A tryptophan sits in a β-strand at the heart of this binding site, with a helix-borne phenylalanine to one side and an acidic loop to the other. The target is an acyl-CoA thioester hydrolase from Marinilabiliaceae, possibly a single domain of it, and the binder is a nanobody of 121 residues.

Target sequence: MRFSDVDGFGHINNGVYNDYYDLGRMYYMRDVLGWLPGDPARDDQLVVVHTETDFFRQIFLGQSIYVLTSVVDLGNRSLKMHQWLIEEGTDQPLSVCKSVMSCFRRSTGTSFPLPDEWRKAINNFETPR

Starting nanobody: QVQLVESGGGLVQAGGSLRLSCAASGFTIIRALVAWYRQAPGKEREWVAAISPLAGDTRYADSVKGRFTISRDNAKNTVYLQMNSLKPEDTAVYYCNVIRIGRDYELERYWGQGTQVTVSA

Folding the sequences together gives this model.
Amino acid sequence: MRFSDVDGFGHINNGVYNDYYDLGRMYYMRDVLGWLPGDPARDDQLVVVHTETDFFRQIFLGQSIYVLTSVVDLGNRSLKMHQWLIEEGTDQPLSVCKSVMSCFRRSTGTSFPLPDEWRKAINNFETPR
Amino acid sequence: QVQLVESGGGLVQAGGSLRLSCAASGFTIIRALVAWYRQAPGKEREWVAAISPLAGDTRYADSVKGRFTISRDNAKNTVYLQMNSLKPEDTAVYYCNVIRIGRDYELERYWGQGTQVTVSA
Repeated sequence: MRFSDVDGFGHINNGVYNDYYDLGRMYYMRDVLGWLPGDPARDDQLVVVHTETDFFRQIFLGQSIYVLTSVVDLGNRSLKMHQWLIEEGTDQPLSVCKSVMSCFRRSTGTSFPLPDEWRKAINNFETPR
Repeated sequence: QVQLVESGGGLVQAGGSLRLSCAASGFTIIRALVAWYRQAPGKEREWVAAISPLAGDTRYADSVKGRFTISRDNAKNTVYLQMNSLKPEDTAVYYCNVIRIGRDYELERYWGQGTQVTVSA
């Protein structure tokens, strides 16, 4: 946790919340889709194009945070995620984030349809067994 | 219907070991934050250990670090708490707690009924 992550009252600024949400999305893409973020050879990208974040409780320096991530909707060229930040130990909700990710080609700057491979992986993961 | 069934509690001598199980049905355990809590008579419920969804990162209360291990078996849809080098102070009812994103994408919380662990001197 960086010093700039704390305001004058020992609270974490909103930018740090976004860092947690970014990690949650990265883990989802890696573990569900087999997609490794930051691979410069990979032209097919899944990028955040919209977020809405609600903050319920302030975070203090030294707290541990879990992020929960779920895909809630699959579009033709996009998907929507809901994510929650949870305080370790108390399991109290700290924040919720709703986001939209779009399929985007690095080389052309244009969208592409959500690959069937990704769609199947997400559906399998999100469906109750 | 979401269910959590704890098992594996019992009476054990100090220095012994027990393995608690939390078997889940009605949802896939890898999607959830799973934690163990415990409550001794006359005390407040305290957090013991947790395992994160997907990646499976583990965290422990200072009082149990090095003695307890939380793990997840996705094929059996079960989370375990391996408790080694048990002390009388570990005597408590142990509860499994699950936090997940539910069908309406609201946060859902579930508790098991608990399993008694008694550590004799």

All structures and binding effects here come from computation, not experiment. Numbering runs sequentially along each chain, without an antibody scheme. Each round mutates the best design so far, the incumbent, and is compared with it.

## Round 1: Ile99

As a result of I99V in CDR3, predicted affinity rises, and the variant becomes the incumbent. Ile99 packs against the target's Ile86 and Asp91, while the shorter valine keeps only Ile86. The binder's Tyr37 and Arg59 also lose hydrogen bonds, so the contacts do not explain the gain.

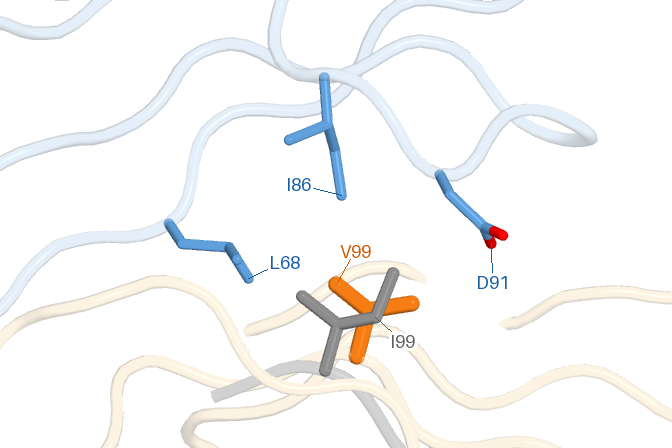
I99V near target Leu68, Ile86 and Asp91, with the old side chain gray, the new one orange and target residues blue. Each close-up shows one of several predicted models, with close polar atoms joined by dashes; the description keeps to bonds found in a majority of the models.

## Round 2: Arg31

The R31P change in CDR1 badly hurts predicted binding and is dropped. Arg31 rests on the target's Phe125 and forms a salt bridge with its Glu126. With proline, the complex cannot be modelled reliably. Proline removes the charge but also constrains the backbone, and either could be responsible.

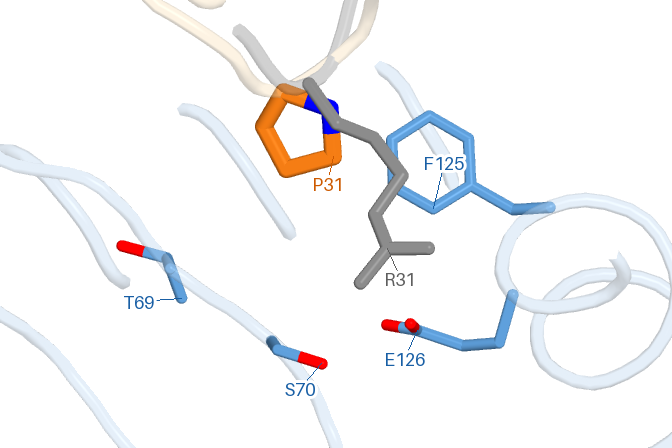
R31P, laid onto the earlier pose, near target Phe125 and Glu126.

## Round 3: Glu106

For E106L in CDR3, the predicted outcome is a large loss of affinity. Glu106 only grazes the target's Trp84, and the leucine variant finds no convincing binding position. So slight a contact cannot account for the loss; the glutamate may instead support the loop's shape.

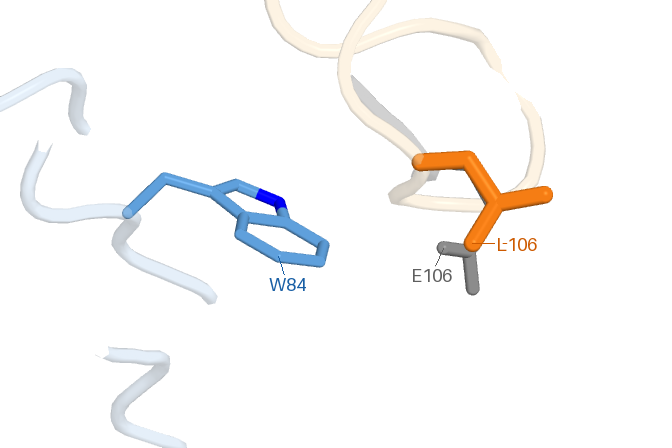
E106L, laid onto the earlier pose, beside target Trp84.

## Round 4: Arg59 and Tyr105

Predicted affinity after R59K/Y105K is sharply reduced. In the incumbent, Arg59 of CDR2 brushes the target's Ser64 and Tyr66, and Tyr105 of CDR3 lies against its Val72 and His82. The variant's placement is uncertain. One lysine preserves a charge and the other replaces an aromatic ring, but their effects cannot be separated.

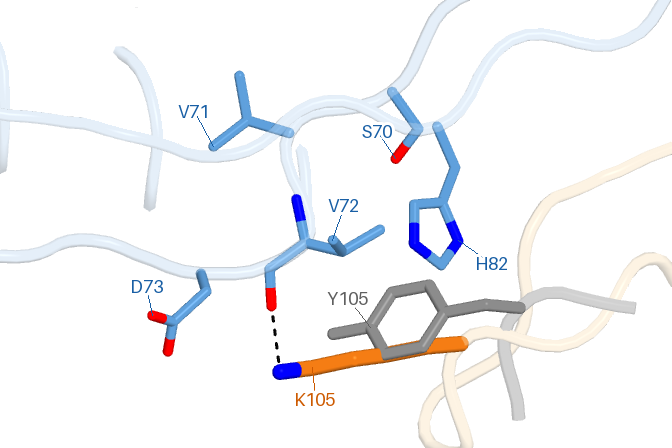
Y105K near target Ser70, Val72 and His82.

## Round 5: Ala55 and Arg109

The A55Y/R109K variant is predicted to bind more weakly than the incumbent. Ala55 in CDR2 touches the target's Tyr27, and Arg109 in CDR3 forms a salt bridge with its Asp91. No dependable model emerges. Tyrosine may crowd the first site, or lysine may poorly imitate arginine's broad hydrogen-bonding group at the second.

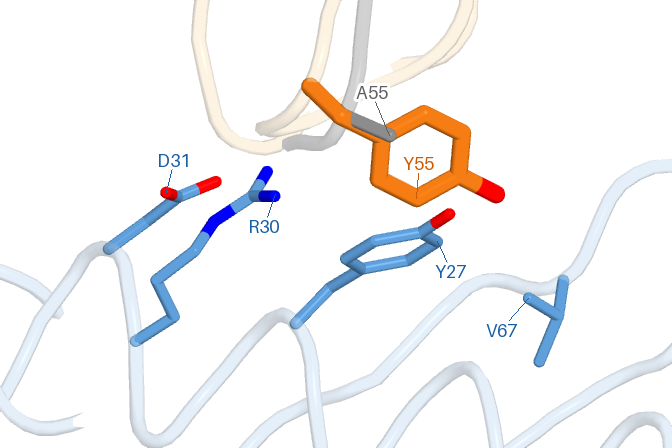
A55Y near target Tyr27, Arg30 and Asp31.

## Round 6: Arg109

As a result of R109L, much of the predicted affinity is lost. Leucine can neither pair with the target's Asp91 nor donate a side-chain hydrogen bond, and the variant is not placed with confidence. The acidic loop seems to need a polar partner here.

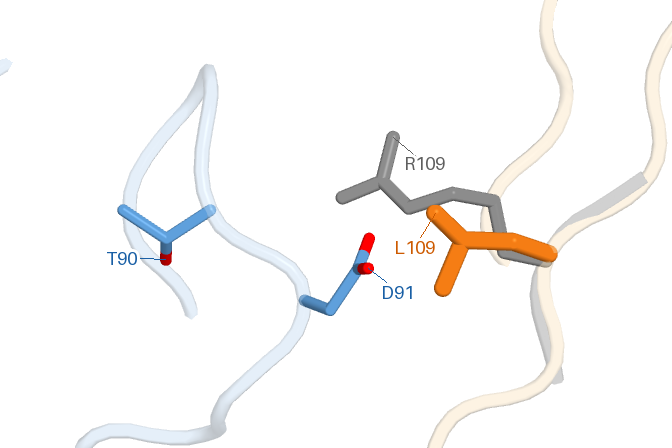
R109L, laid onto the earlier pose, near target Thr90 and Asp91.

## Round 7: Arg59

The R59L change severely hurts computed binding. Arg59 only skims the target's Ser64 and Tyr66, yet leucine leaves the binding geometry unresolved. Those light contacts explain little, although the positive charge may suit the target's Glu88, which this arginine pairs with in the starting design.

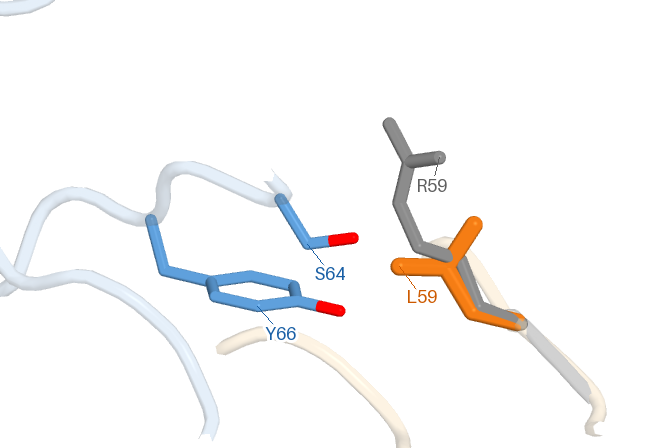
R59L, laid onto the earlier pose, near target Ser64 and Tyr66.

## Round 8: Tyr105

For Y105V, the prediction is a steep drop in affinity. Tyrosine lies against the target's Val72 and His82, whereas valine yields no trustworthy complex. Valine has less reach, and its branching next to the backbone may also restrict the shapes CDR3 can take.

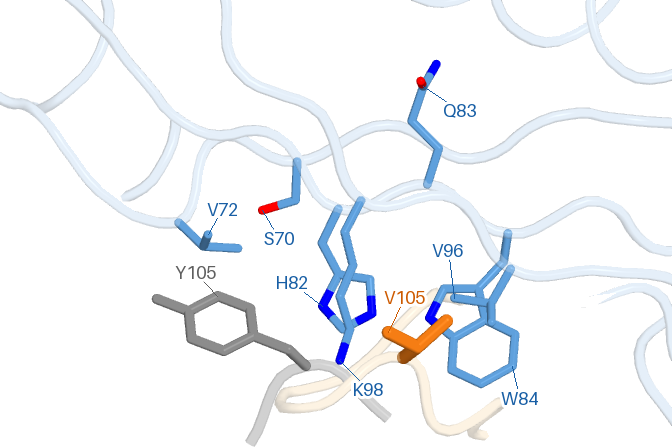
Y105V, laid onto the earlier pose, near target Val72, His82 and Trp84.

## Round 9: Tyr105 again

Predicted affinity after Y105G is improved, giving a new incumbent. The ring's packing disappears, but the backbone of Gly105 hydrogen-bonds to the target's His82 and Trp84. The binder's Tyr37 also regains its bond to the backbone of target Gly89. Glycine probably lets the loop approach the strand in a way that neither tyrosine nor valine allows.

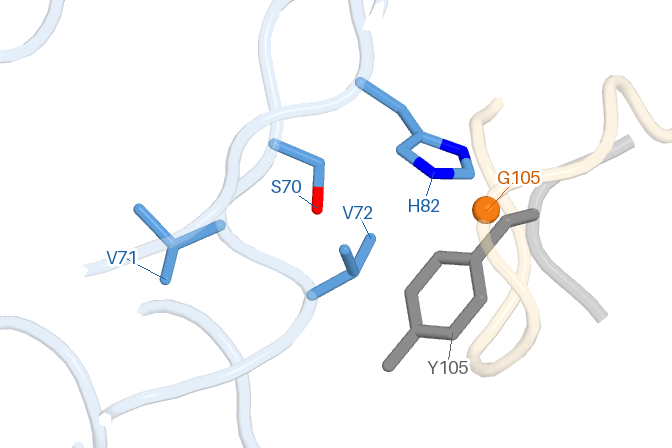
Y105G near target Ser70, Val72 and His82.

## Round 10: Gly26

The G26Y variant is predicted to bind about as well as the incumbent, which stays. Glycine and tyrosine alike make only glancing contact with the target's Pro128 and Arg129. At this edge of CDR1, the added ring apparently finds nothing to settle against.

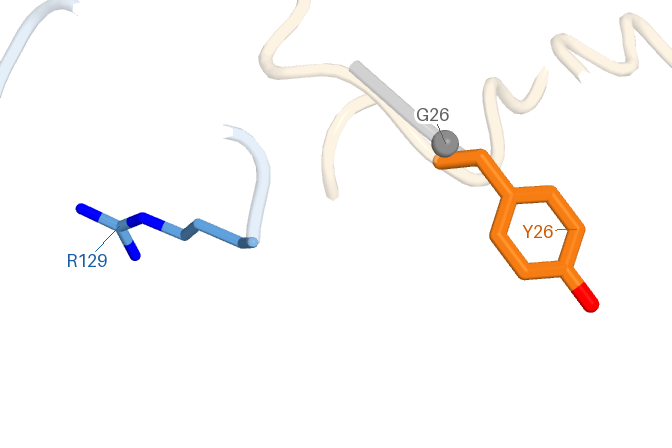
G26Y beside target Arg129.

## Round 11: Val99 and Gly105

As a result of V99L/G105Y, predicted affinity falls steeply. Leu99 adds the target's Asp91 to the existing Ile86 contact. Tyr105 packs against the target's Val72 and His82 and hydrogen-bonds to both, but the backbone bond to its Trp84 is gone. Added contacts need not mean a better fit, though neither mutation can be blamed alone.

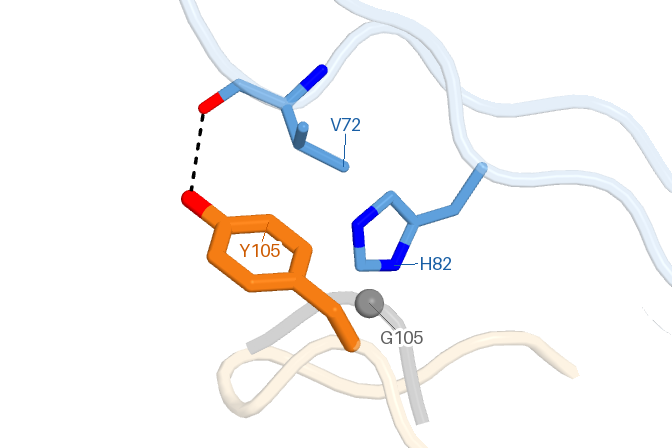
G105Y near target Val72 and His82.

## Round 12: Ile101

The I101F change in CDR3 greatly hurts predicted binding. Ile101 nestles among the target's Leu68, Thr69, Ser70 and Trp84, and with phenylalanine the model is unreliable. Both side chains are hydrophobic, so shape is the likely problem: a rigid ring may not fit where isoleucine does.

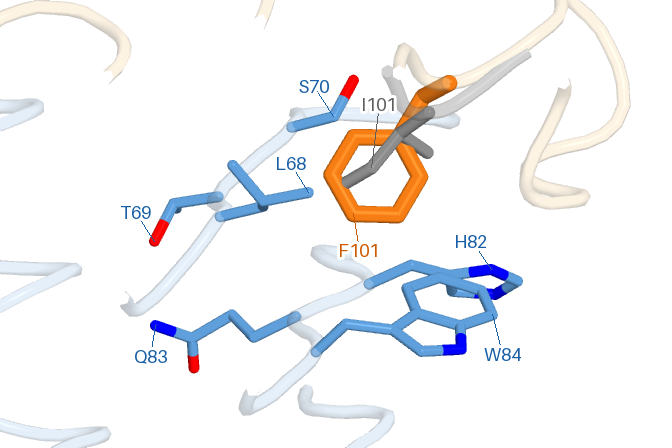
I101F among target Leu68, Thr69, Ser70 and Trp84.

## Round 13: Arg109

For R109E, the computed outcome is a major loss of affinity. In this incumbent, Arg109 packs on the target's Asp91 and hydrogen-bonds to its backbone. The glutamate variant has no well-defined binding mode, plausibly because it removes the donor and brings like charges together.

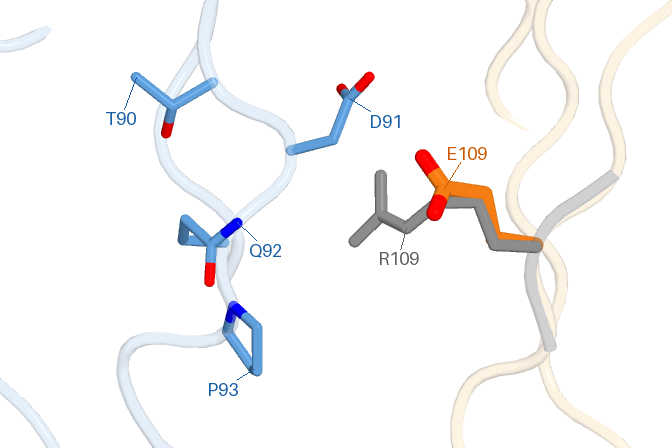
R109E, laid onto the earlier pose, near target Asp91 and Gln92.

## Round 14: Leu54

Predicted affinity after L54N in CDR2 is improved, and the mutation is carried forward. Leu54 touches the target's Asp31 and Phe125, while asparagine keeps only Phe125. The binder also loses Tyr37's bond to target Gly89 and Arg109's packing on target Asp91. These losses do not explain the gain, but a polar amide may be a better neighbour for Asp31 than leucine is.

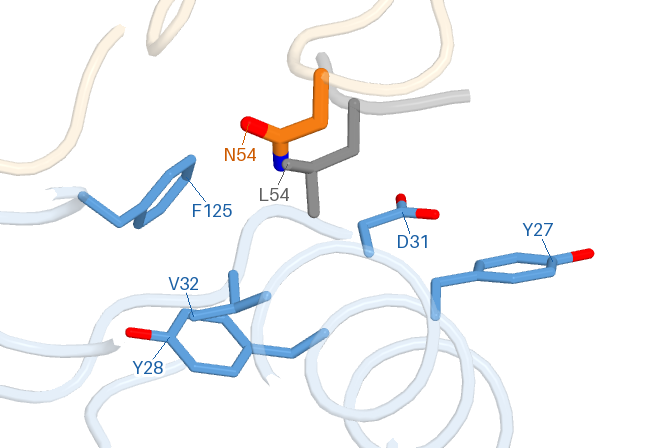
L54N near target Tyr27, Asp31 and Phe125.

## Round 15: Arg109

The R109P variant is expected to bind far more weakly than the incumbent. Arg109 now hydrogen-bonds to the target's Gln92 and the backbone of its Asp91. Proline has no donor to offer, and no credible complex results. Every replacement tried here lacks arginine's guanidinium group, which may be what this loop favors.

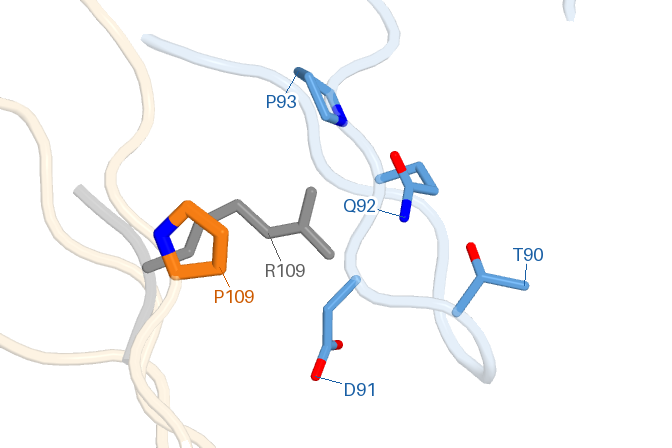
R109P, laid onto the earlier pose, near target Asp91 and Gln92.

## Round 16: Arg31 and Leu33

As a result of R31V/L33K in CDR1, predicted affinity is gained, and the pair joins the incumbent. Val31 gives up arginine's contacts with the target's Phe125 and Glu126 and packs on its Tyr28. Lys33 keeps leucine's contact with target Tyr66, leaves Ile86, and forms salt bridges with Glu88 and Asp91. The binder's Thr28 also gains packing and a hydrogen bond with target Phe125, and its Ile30 reaches target Asp31.

The new salt bridges are an appealing explanation, but neither mutation is tested alone. Since arginine proves replaceable here, the earlier loss with Pro31 may reflect backbone constraint.

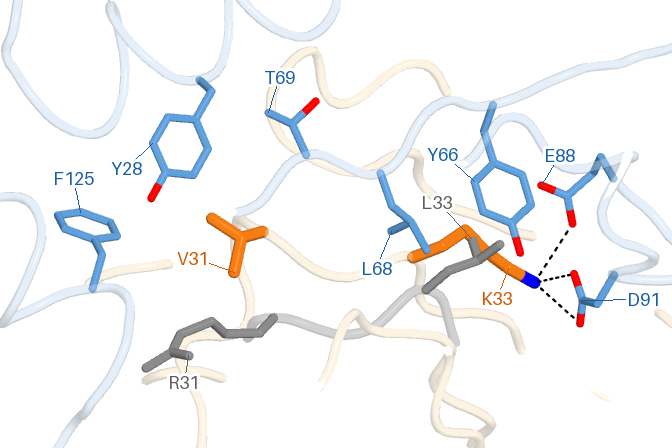
R31V/L33K near target Tyr28, Tyr66, Glu88, Asp91 and Phe125.

## Round 17: Val99

The V99A change strongly hurts modelled binding and is discarded. Val99 now packs against the target's Asp91, whereas alanine touches its Tyr66 instead. Valine outperforms both the larger isoleucine and the smaller alanine, suggesting a space with a narrow size preference.

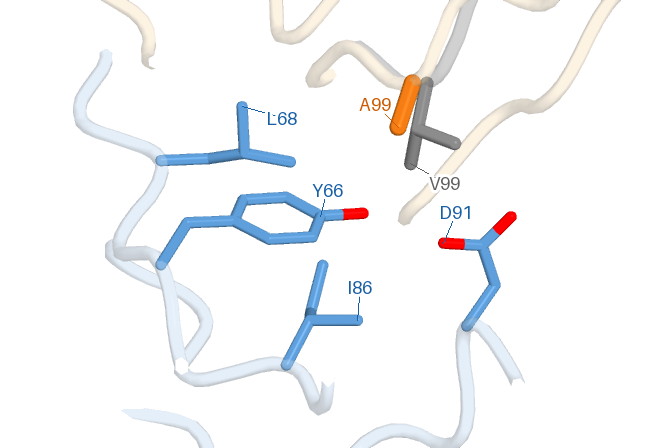
V99A near target Tyr66, Ile86 and Asp91.

## The resulting design

The best design is the round 16 incumbent, R31V/L33K/L54N/I99V/Y105G. Its modelled interface is confident, and it is predicted to bind far better than the starting nanobody.

Final sequence: QVQLVESGGGLVQAGGSLRLSCAASGFTIIVAKVAWYRQAPGKEREWVAAISPNAGDTRYADSVKGRFTISRDNAKNTVYLQMNSLKPEDTAVYYCNVVRIGRDGELERYWGQGTQVTVSA

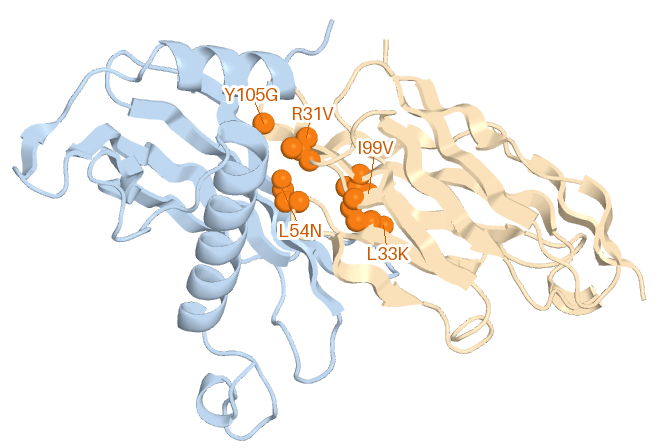
The final complex, with the target pale blue, the binder pale orange and side chains that differ from the start as orange spheres.

## What this target wants

Over the target's strands, the predictions favor closely fitted aliphatic side chains: Ile101 against Leu68 and Trp84, and the untested Leu107 against Trp84, Ile86 and Pro93. They also favor glycine at binder position 105, whose backbone bonds to the target's His82 and Trp84.

Around the acidic loop, they favor positive charges and hydrogen-bond donors. The binder's Lys33 pairs with target Glu88 and Asp91, and its Arg109 bonds to the Asp91 backbone, with Val99 packed alongside. Framework residues Tyr37 and Trp47 engage the same loop, while the binder's Arg59 meets target Ser64 and Ile65.

Along the helices, the best model places the binder's Thr28 and Ile30 on target Phe125, its Val31 on target Tyr28, and its polar Asn54 in a hydrogen bond with target Asp31.

In the binder, the predictions argue against replacing Arg109, and against proline at 31, leucine at 59 or 106, alanine at 99, phenylalanine at 101 and valine at 105. Tyrosine at 26 brings no predicted benefit.